Biochemist: What surface does the binder cover on our target, the DUF177 domain-containing protein from Acholeplasmataceae? The binder is an antibody Fv, and these are the sequences.

Target, possibly a single domain: MKWSLQQLKKFNNEVHEFSYEPNLKARTLETHDILDIKSLHVEGTLKEISFNRFEVLFTITGILVLEDAVTLEEIDYPVDLECEEICDTQMNADEDIYFIEKNTLDLDELVWINIILHKPMRVSNSD

Starting Fv: VH: QVQLVQSGAEVKKPGASVKVSCKASGYRIYNLDIHWVRQAPGQRLEWMGWIIPGFSSAKYSQKFQGRVTITRDTSASTAYMELSSLRSEDTAVYYCAGSDDEDDPDGYLAYWGQGTLVTVSS VL: DIQMTQSPSTLSASVGDRVTITCRASQSVELYLAWYQQKPGKAPKLLIYDIDKLQSGVPSRFSGSGSGTEFTLTISSLQPDDFATYYCQQEYDSTTTFGQGTKVEIK

Modelled complex:
């Protein structure tokens, strides 16, 4: 799911609730440890906090399929992540922001980045 | 290609409500921008409101504020438009229309449903 | 709301004629203007977006121009398939408005 800057500007000055179910299965090929994604659900809010600067607060729930580090079998790994992203059309090296490139806020990318940052590097049911 | 398929024609009495569905089919499009536009016989296009994908709220034309409700089923790629307190002047063809958020410029209507005739008569 | 006013309301023309339709906005809509063609019993079809960009599959005899508050759709050599009603649309603000339409008729 993507939102253009023009869409977001048309819904200005309020907190906007959103929800969707991203399809990120193809992105698992970019990793060696995520074997599949059984489900993902994203809920959150979006607000313009200053000119062309947006706060996105969201939760990611779902099930990743990871490889057991001991047995090499598949593990259904539940995720339940609370995330905050500040998105801006201007880059700022002093802040941890998402750069809105080509006037597009890519929510699938925000979700993917947060999954990658918060997934365990190693899992096992024998642990 | 995105296709917008609307529910069938309806006949309503004054004072009733009507709910028109618009299903998006097209494997590449999860987040279509959905507008509702009506056209009375021989009349101009009249924008009613819109909802962007994922959002729970819509924006409405001032003319229809308070009578129209636009909703979306996030899992079914289906939008709905409900118009209440129907009058004879609400007799029109109701269109859903949208744009792809990836390939098309914002705010123009590249994809149109086939239209739904709503007839309001005594 | 931004009001969109088209002129003329009806235009009679012959095949081969150059046709010009004007759209005026009540305030600046910057570049956020589109043109649609509609034939009887059919949904509208997008012709031009962002003032002057042709939608895929639209013949090059269609062109758009203008800026700010005044916009023009031109058909350089009218064809039999071009007899239809044409609408301008603004997408600048939080609402969307259409012009009242211009009907292009034979003769």

Structural biologist: It covers the N-terminal region: a short helix bearing Q6, Q7, K10 and F11, and strands bearing K2 to S4 and H16 to Y20. Numbering is sequential along each chain; H: and L: mark the antibody's heavy and light chains, and unprefixed residues are the target's. CDR-H2 runs along E17 and S19, CDR-H3 reaches K2 and S4, and the light chain meets Q6 and K10. Every structure and binding effect here comes from computation rather than experiment.

Biochemist: Would H:Y27->R, H:Y30->W and H:G54->R help or hurt the interaction?

Structural biologist: Hurt it badly, by prediction, so the starting design remains the parent sequence. The variant cannot be placed reliably on the target. H:Y27 and H:Y30 have no lasting contacts, whereas H:G54 hydrogen-bonds to S19, backbone to backbone. Arginine may not fit that close approach, though the mutations cannot be separated.

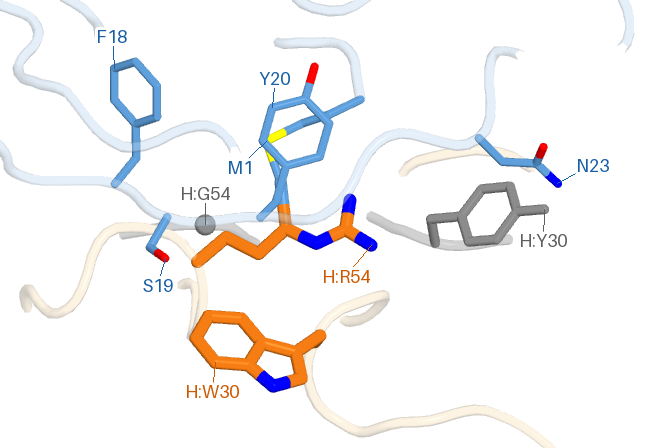
H:G54->R and H:Y30->W near M1, F18, S19, Y20 and N23, with old side chains gray, new ones orange and target residues blue. These views use one predicted model apiece and draw its polar contacts as dashes; some don't hold up in repeat predictions, and the text doesn't count them.

Biochemist: Do H:I52->L and H:G107->D sacrifice binding strength?

Structural biologist: No, predicted strength improves, and both enter the parent sequence. H:I52 rests against F11; leucine, branching farther from the backbone, also reaches Q7. H:G107 only grazes K10, while aspartate brushes S4, Q6 and Q7 as well, and H:D106 loses its hold on S4. Fuller packing against the helix may help, but either mutation could be responsible.

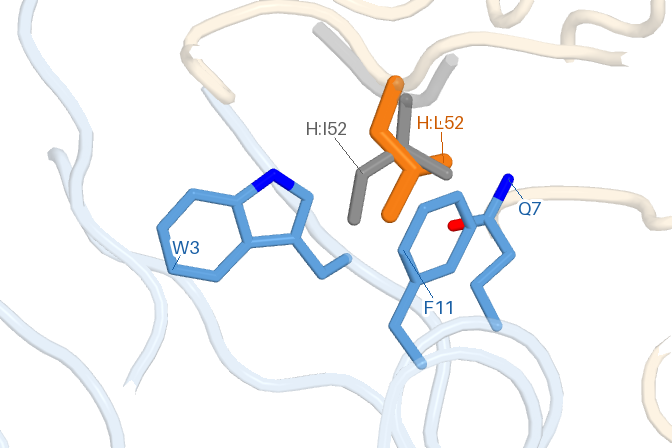
H:I52->L beside target W3, Q7 and F11.

Biochemist: Do H:S56->D and H:D104->V strengthen binding?

Structural biologist: No, modelled binding gets weaker, and neither is kept. H:S56 makes a backbone hydrogen bond with E17, whereas aspartate puts a negative charge beside that glutamate. Repulsion is the likely cost, since position H:104 has no steady contact with either side chain.

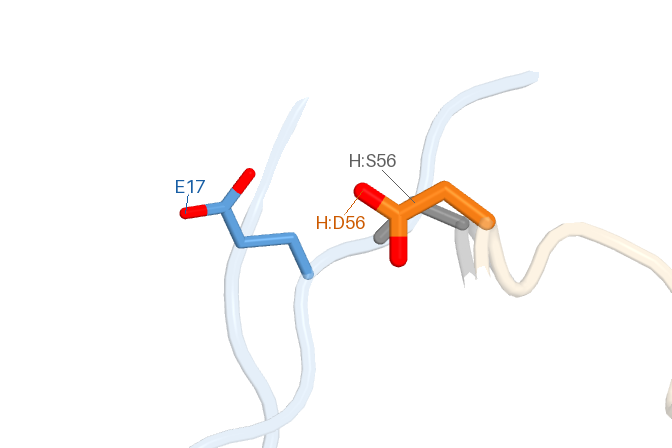
H:S56->D beside target E17.

Biochemist: Would the variant with H:G54->D and H:D106->E be a stronger or weaker candidate?

Structural biologist: Much weaker, the prediction suggests, with no dependable binding arrangement, so we drop it. H:D106 only skims Q7 in the parent sequence, but H:G54 pairs with the S19 backbone. Replacing that glycine with either charge now accompanies a large loss, so I suspect there is little room for a side chain.

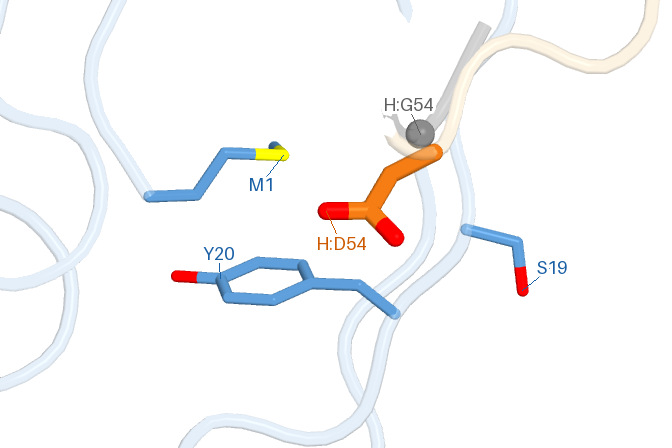
H:G54->D near target M1, S19 and Y20.

Biochemist: Tell me what H:Y30->H and H:D107->S do to affinity.

Structural biologist: They lower predicted affinity and are discarded. Histidine grazes M1 just as tyrosine does, while serine gives up the aspartate's light contacts with S4, Q6, Q7 and K10. That points tentatively to H:D107, although such faint contacts explain little.

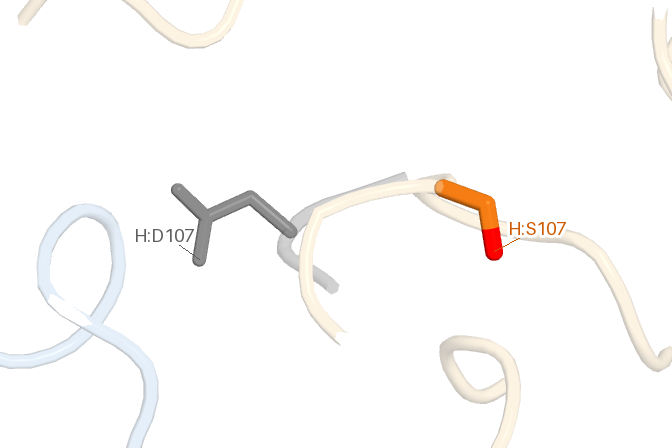
H:D107->S, with the old binder laid onto the new pose and no target residue near enough to draw.

Biochemist: Would H:F55->L, H:D104->V and H:D107->G help or hurt?

Structural biologist: They are predicted to hurt greatly, leaving the binding mode uncertain, so the parent sequence stands. H:F55 nestles among W3, F11, H16 and F18, an aromatic patch that leucine may fill less well. The light contacts of H:D107 could matter too; H:D104 has no lasting ones.

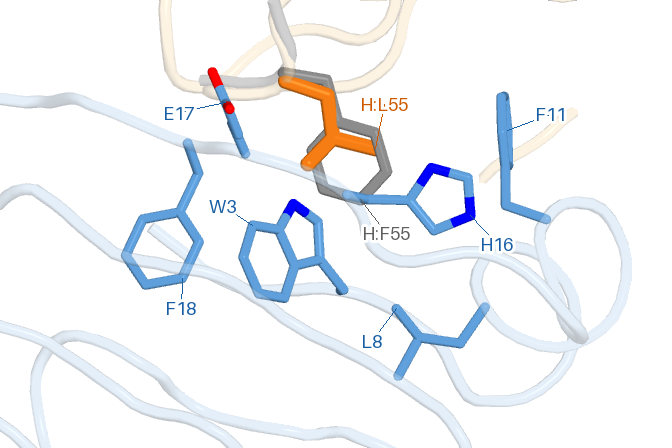
H:F55->L among target W3, L8, F11, H16, E17 and F18.

Biochemist: Do H:S56->Y and L:Y32->G sacrifice strength?

Structural biologist: Yes, computed strength falls, and we keep neither. The new tyrosine retains the E17 backbone bond, lies across E17, F18 and S19, and hydrogen-bonds to S19; H:S57 gains a bond to H16. But glycine removes the packing and hydrogen bond of L:Y32 with Q6, a loss that plausibly outweighs those gains.

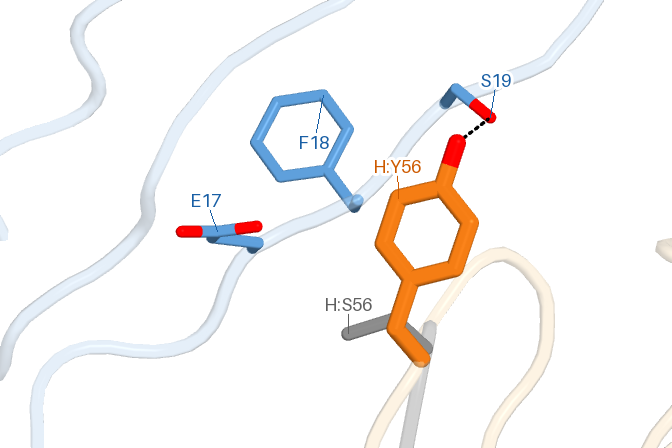
H:S56->Y beside target E17, F18 and S19.

Biochemist: Do H:S56->V, H:D100->T and H:D106->A strengthen binding?

Structural biologist: Yes, predicted binding strengthens, and all three join the parent sequence. Valine, which suits extended backbones, keeps the E17 bond and adds packing there. H:A106 makes a backbone hydrogen bond to Q7, which aspartate merely brushed, while position H:100 stays out of steady contact. H:E102 gains a salt bridge to K2, H:D107 bonds to S4, and H:Y30 to the S19 backbone, though L:Y32 loses its Q6 bond and L:E91 its backbone bond to K10. The interface seems to resettle, and no single mutation can take the credit.

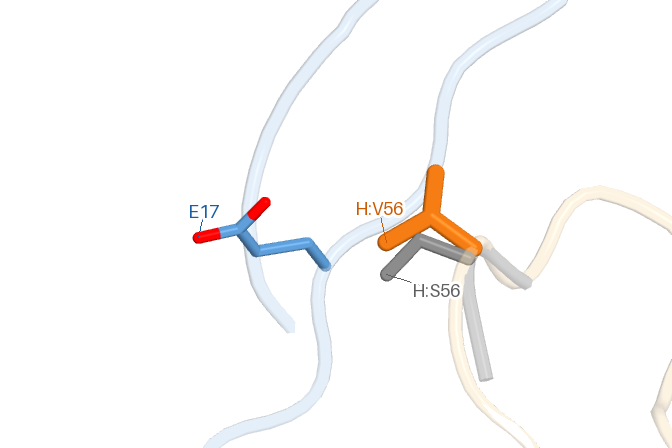
H:S56->V beside target E17.

Biochemist: Would H:Y30->I with L:S94->L make a stronger or weaker candidate?

Structural biologist: Stronger, it seems from the prediction, and both carry forward. Oddly, their own contacts shrink. Isoleucine trades tyrosine's S19 bond and packing for glancing contact with M1, S19 and Y20, and leucine only grazes K10, where serine sits snugly. The benefit may be indirect: H:D101 bonds to the K2 backbone, and the light chain recovers its lost bonds to Q6 and K10.

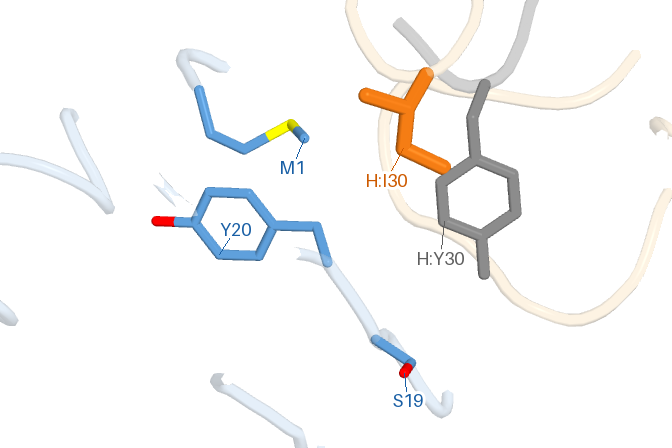
H:Y30->I near target M1, S19 and Y20.

Biochemist: What do H:I30->Y and L:E91->Q do to affinity?

Structural biologist: They lower it sharply in the model, so neither stays. Glutamine keeps the backbone bonds to Q6 and K10 but replaces the K10 salt bridge with a neutral hydrogen bond. Tyrosine skims M1 and S19 and no longer reaches Y20. Either could contribute, and these modest changes hardly explain so large a drop.

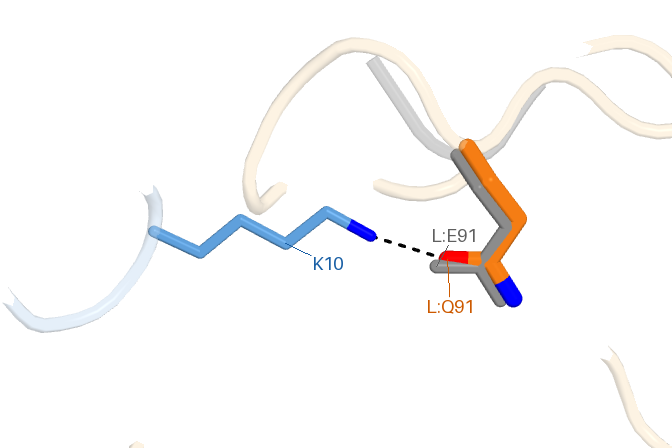
L:E91->Q beside target K10.

Biochemist: Would L:E91->I and L:D93->S help or hurt?

Structural biologist: Neither, really: the prediction is about level, and the parent sequence stays. Isoleucine loses the salt bridge but preserves both backbone bonds, serine grazes K10 as aspartate does, and L:L94 settles against K10. The bridge therefore looks dispensable here, and its loss alone is a poor explanation for the previous drop.

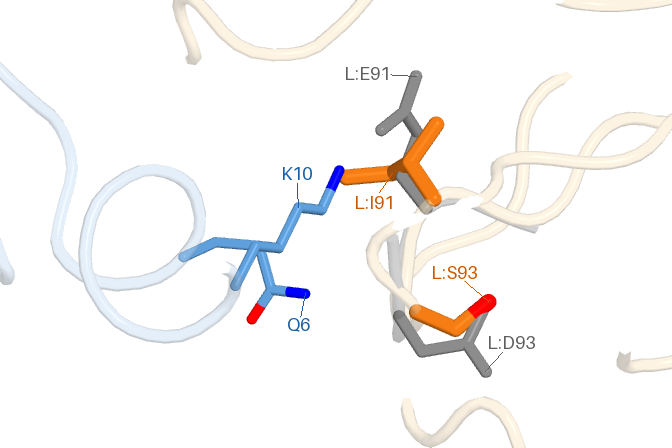
L:E91->I and L:D93->S near target Q6 and K10.

Biochemist: Do H:K59->F and L:D93->F sacrifice strength?

Structural biologist: Yes, modelled strength is sacrificed, and both are set aside. H:K59 lies against F11 and, in this parent sequence, forms a salt bridge with E14; phenylalanine keeps only the packing. L:F93 just skims Q6 and K10. Although L:L94 gains packing with K10, H:D101 loses its packing with M1 and H:A106 its Q7 bond. The missing charge pair is one plausible cause.

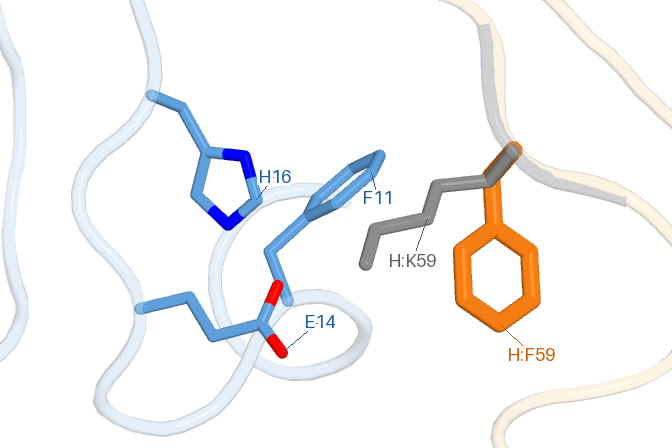
H:K59->F near target F11, E14 and H16.

Biochemist: Do H:R28->Q and H:F55->L strengthen binding?

Structural biologist: No, it is expected to weaken, so we keep neither. The shorter glutamine loses the arginine's hydrogen bond to the E21 backbone. Leucine still contacts W3, F11 and H16, and adds F18, so it can occupy the patch, though perhaps less effectively than a ring. The same H:D101 and H:A106 contacts disappear again.

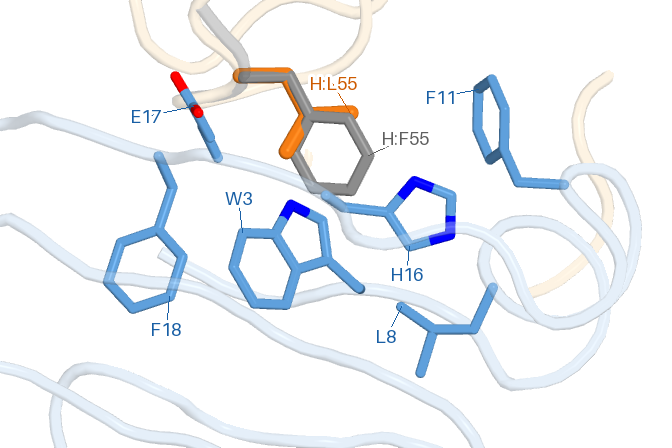
H:F55->L among target W3, L8, F11, H16, E17 and F18.

Biochemist: Would H:L52->V with L:D93->E make a stronger or weaker candidate?

Structural biologist: Neither; it seems equivalent in the model, and the parent sequence is unchanged. Valine holds F11 but not Q7, and glutamate grazes K10 like aspartate. H:P53 loses packing with W3, and H:A106 its Q7 bond. Those contacts appear expendable here, which cautions against crediting the earlier gain to leucine reaching Q7.

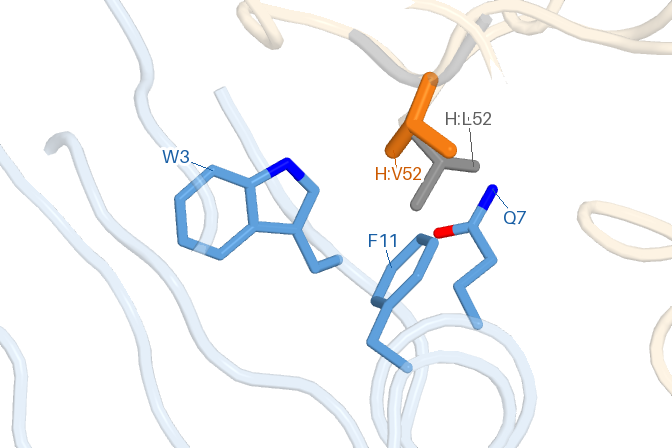
H:L52->V beside target W3, Q7 and F11.

Biochemist: Tell me what H:I30->L and H:D107->S do to affinity.

Structural biologist: They lower the computed affinity and are not adopted. Leucine sits more firmly against M1 and Y20 than isoleucine does. Serine bonds to Q6 and contacts Q7, but gives up the aspartate's S4 bond and Q6 packing. H:D101 also loses packing with M1, and L:Y32 its Q6 bond. Every variant removing H:D107 fares worse, suggesting it matters, though it never changes alone.

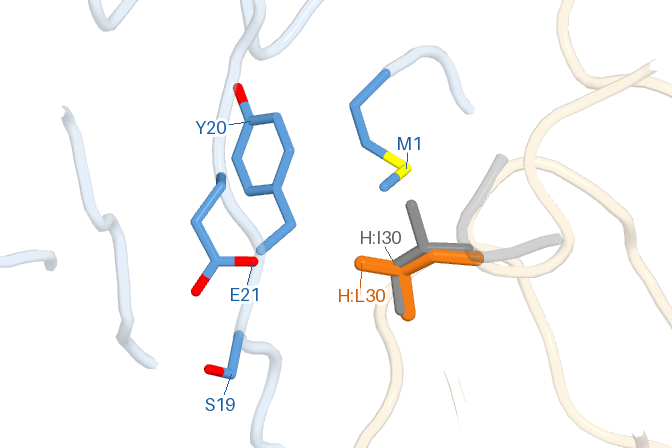
H:I30->L near target M1, S19, Y20 and E21.

Biochemist: Which design comes out best overall?

Structural biologist: The one carrying H:Y30->I, H:I52->L, H:S56->V, H:D100->T, H:D106->A, H:G107->D and L:S94->L. Its predicted binding is far better than the starting design's, with a confidently modelled interface.

Final Fv: VH: QVQLVQSGAEVKKPGASVKVSCKASGYRIINLDIHWVRQAPGQRLEWMGWILPGFVSAKYSQKFQGRVTITRDTSASTAYMELSSLRSEDTAVYYCAGSTDEDDPADYLAYWGQGTLVTVSS VL: DIQMTQSPSTLSASVGDRVTITCRASQSVELYLAWYQQKPGKAPKLLIYDIDKLQSGVPSRFSGSGSGTEFTLTISSLQPDDFATYYCQQEYDLTTTFGQGTKVEIK

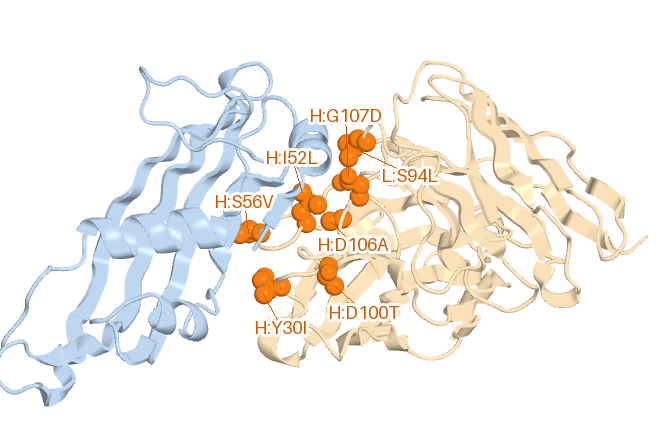
The whole final complex, with the target pale blue, the binder pale orange and side chains that differ from the start as orange spheres.

Biochemist: So what does this target want from a binder?

Structural biologist: The predictions favor a hydrophobic center, with H:W50, an aliphatic residue at H:52 and H:F55 gathered around F11, and H:P53 against M1 and W3. Beside it, they favor backbone pairing with S19 and E17, through glycine at H:54 and an uncharged residue such as valine at H:56.

Around that center they favor polar partners: H:R28 for the E21 backbone, H:K59 for E14, H:D101 and H:E102 for M1 and K2, H:D107 for S4, and L:Y32 for Q6. Isoleucine at H:30 and a small residue at H:106 accompany gains, while L:91 seems to serve mainly through its backbone bonds to Q6 and K10.

They argue against a side chain at H:54, a negative charge beside E17, and removing the rings at H:55 or L:32 or the aspartate at H:107. Since the mutations all come in combinations, each preference remains an inference.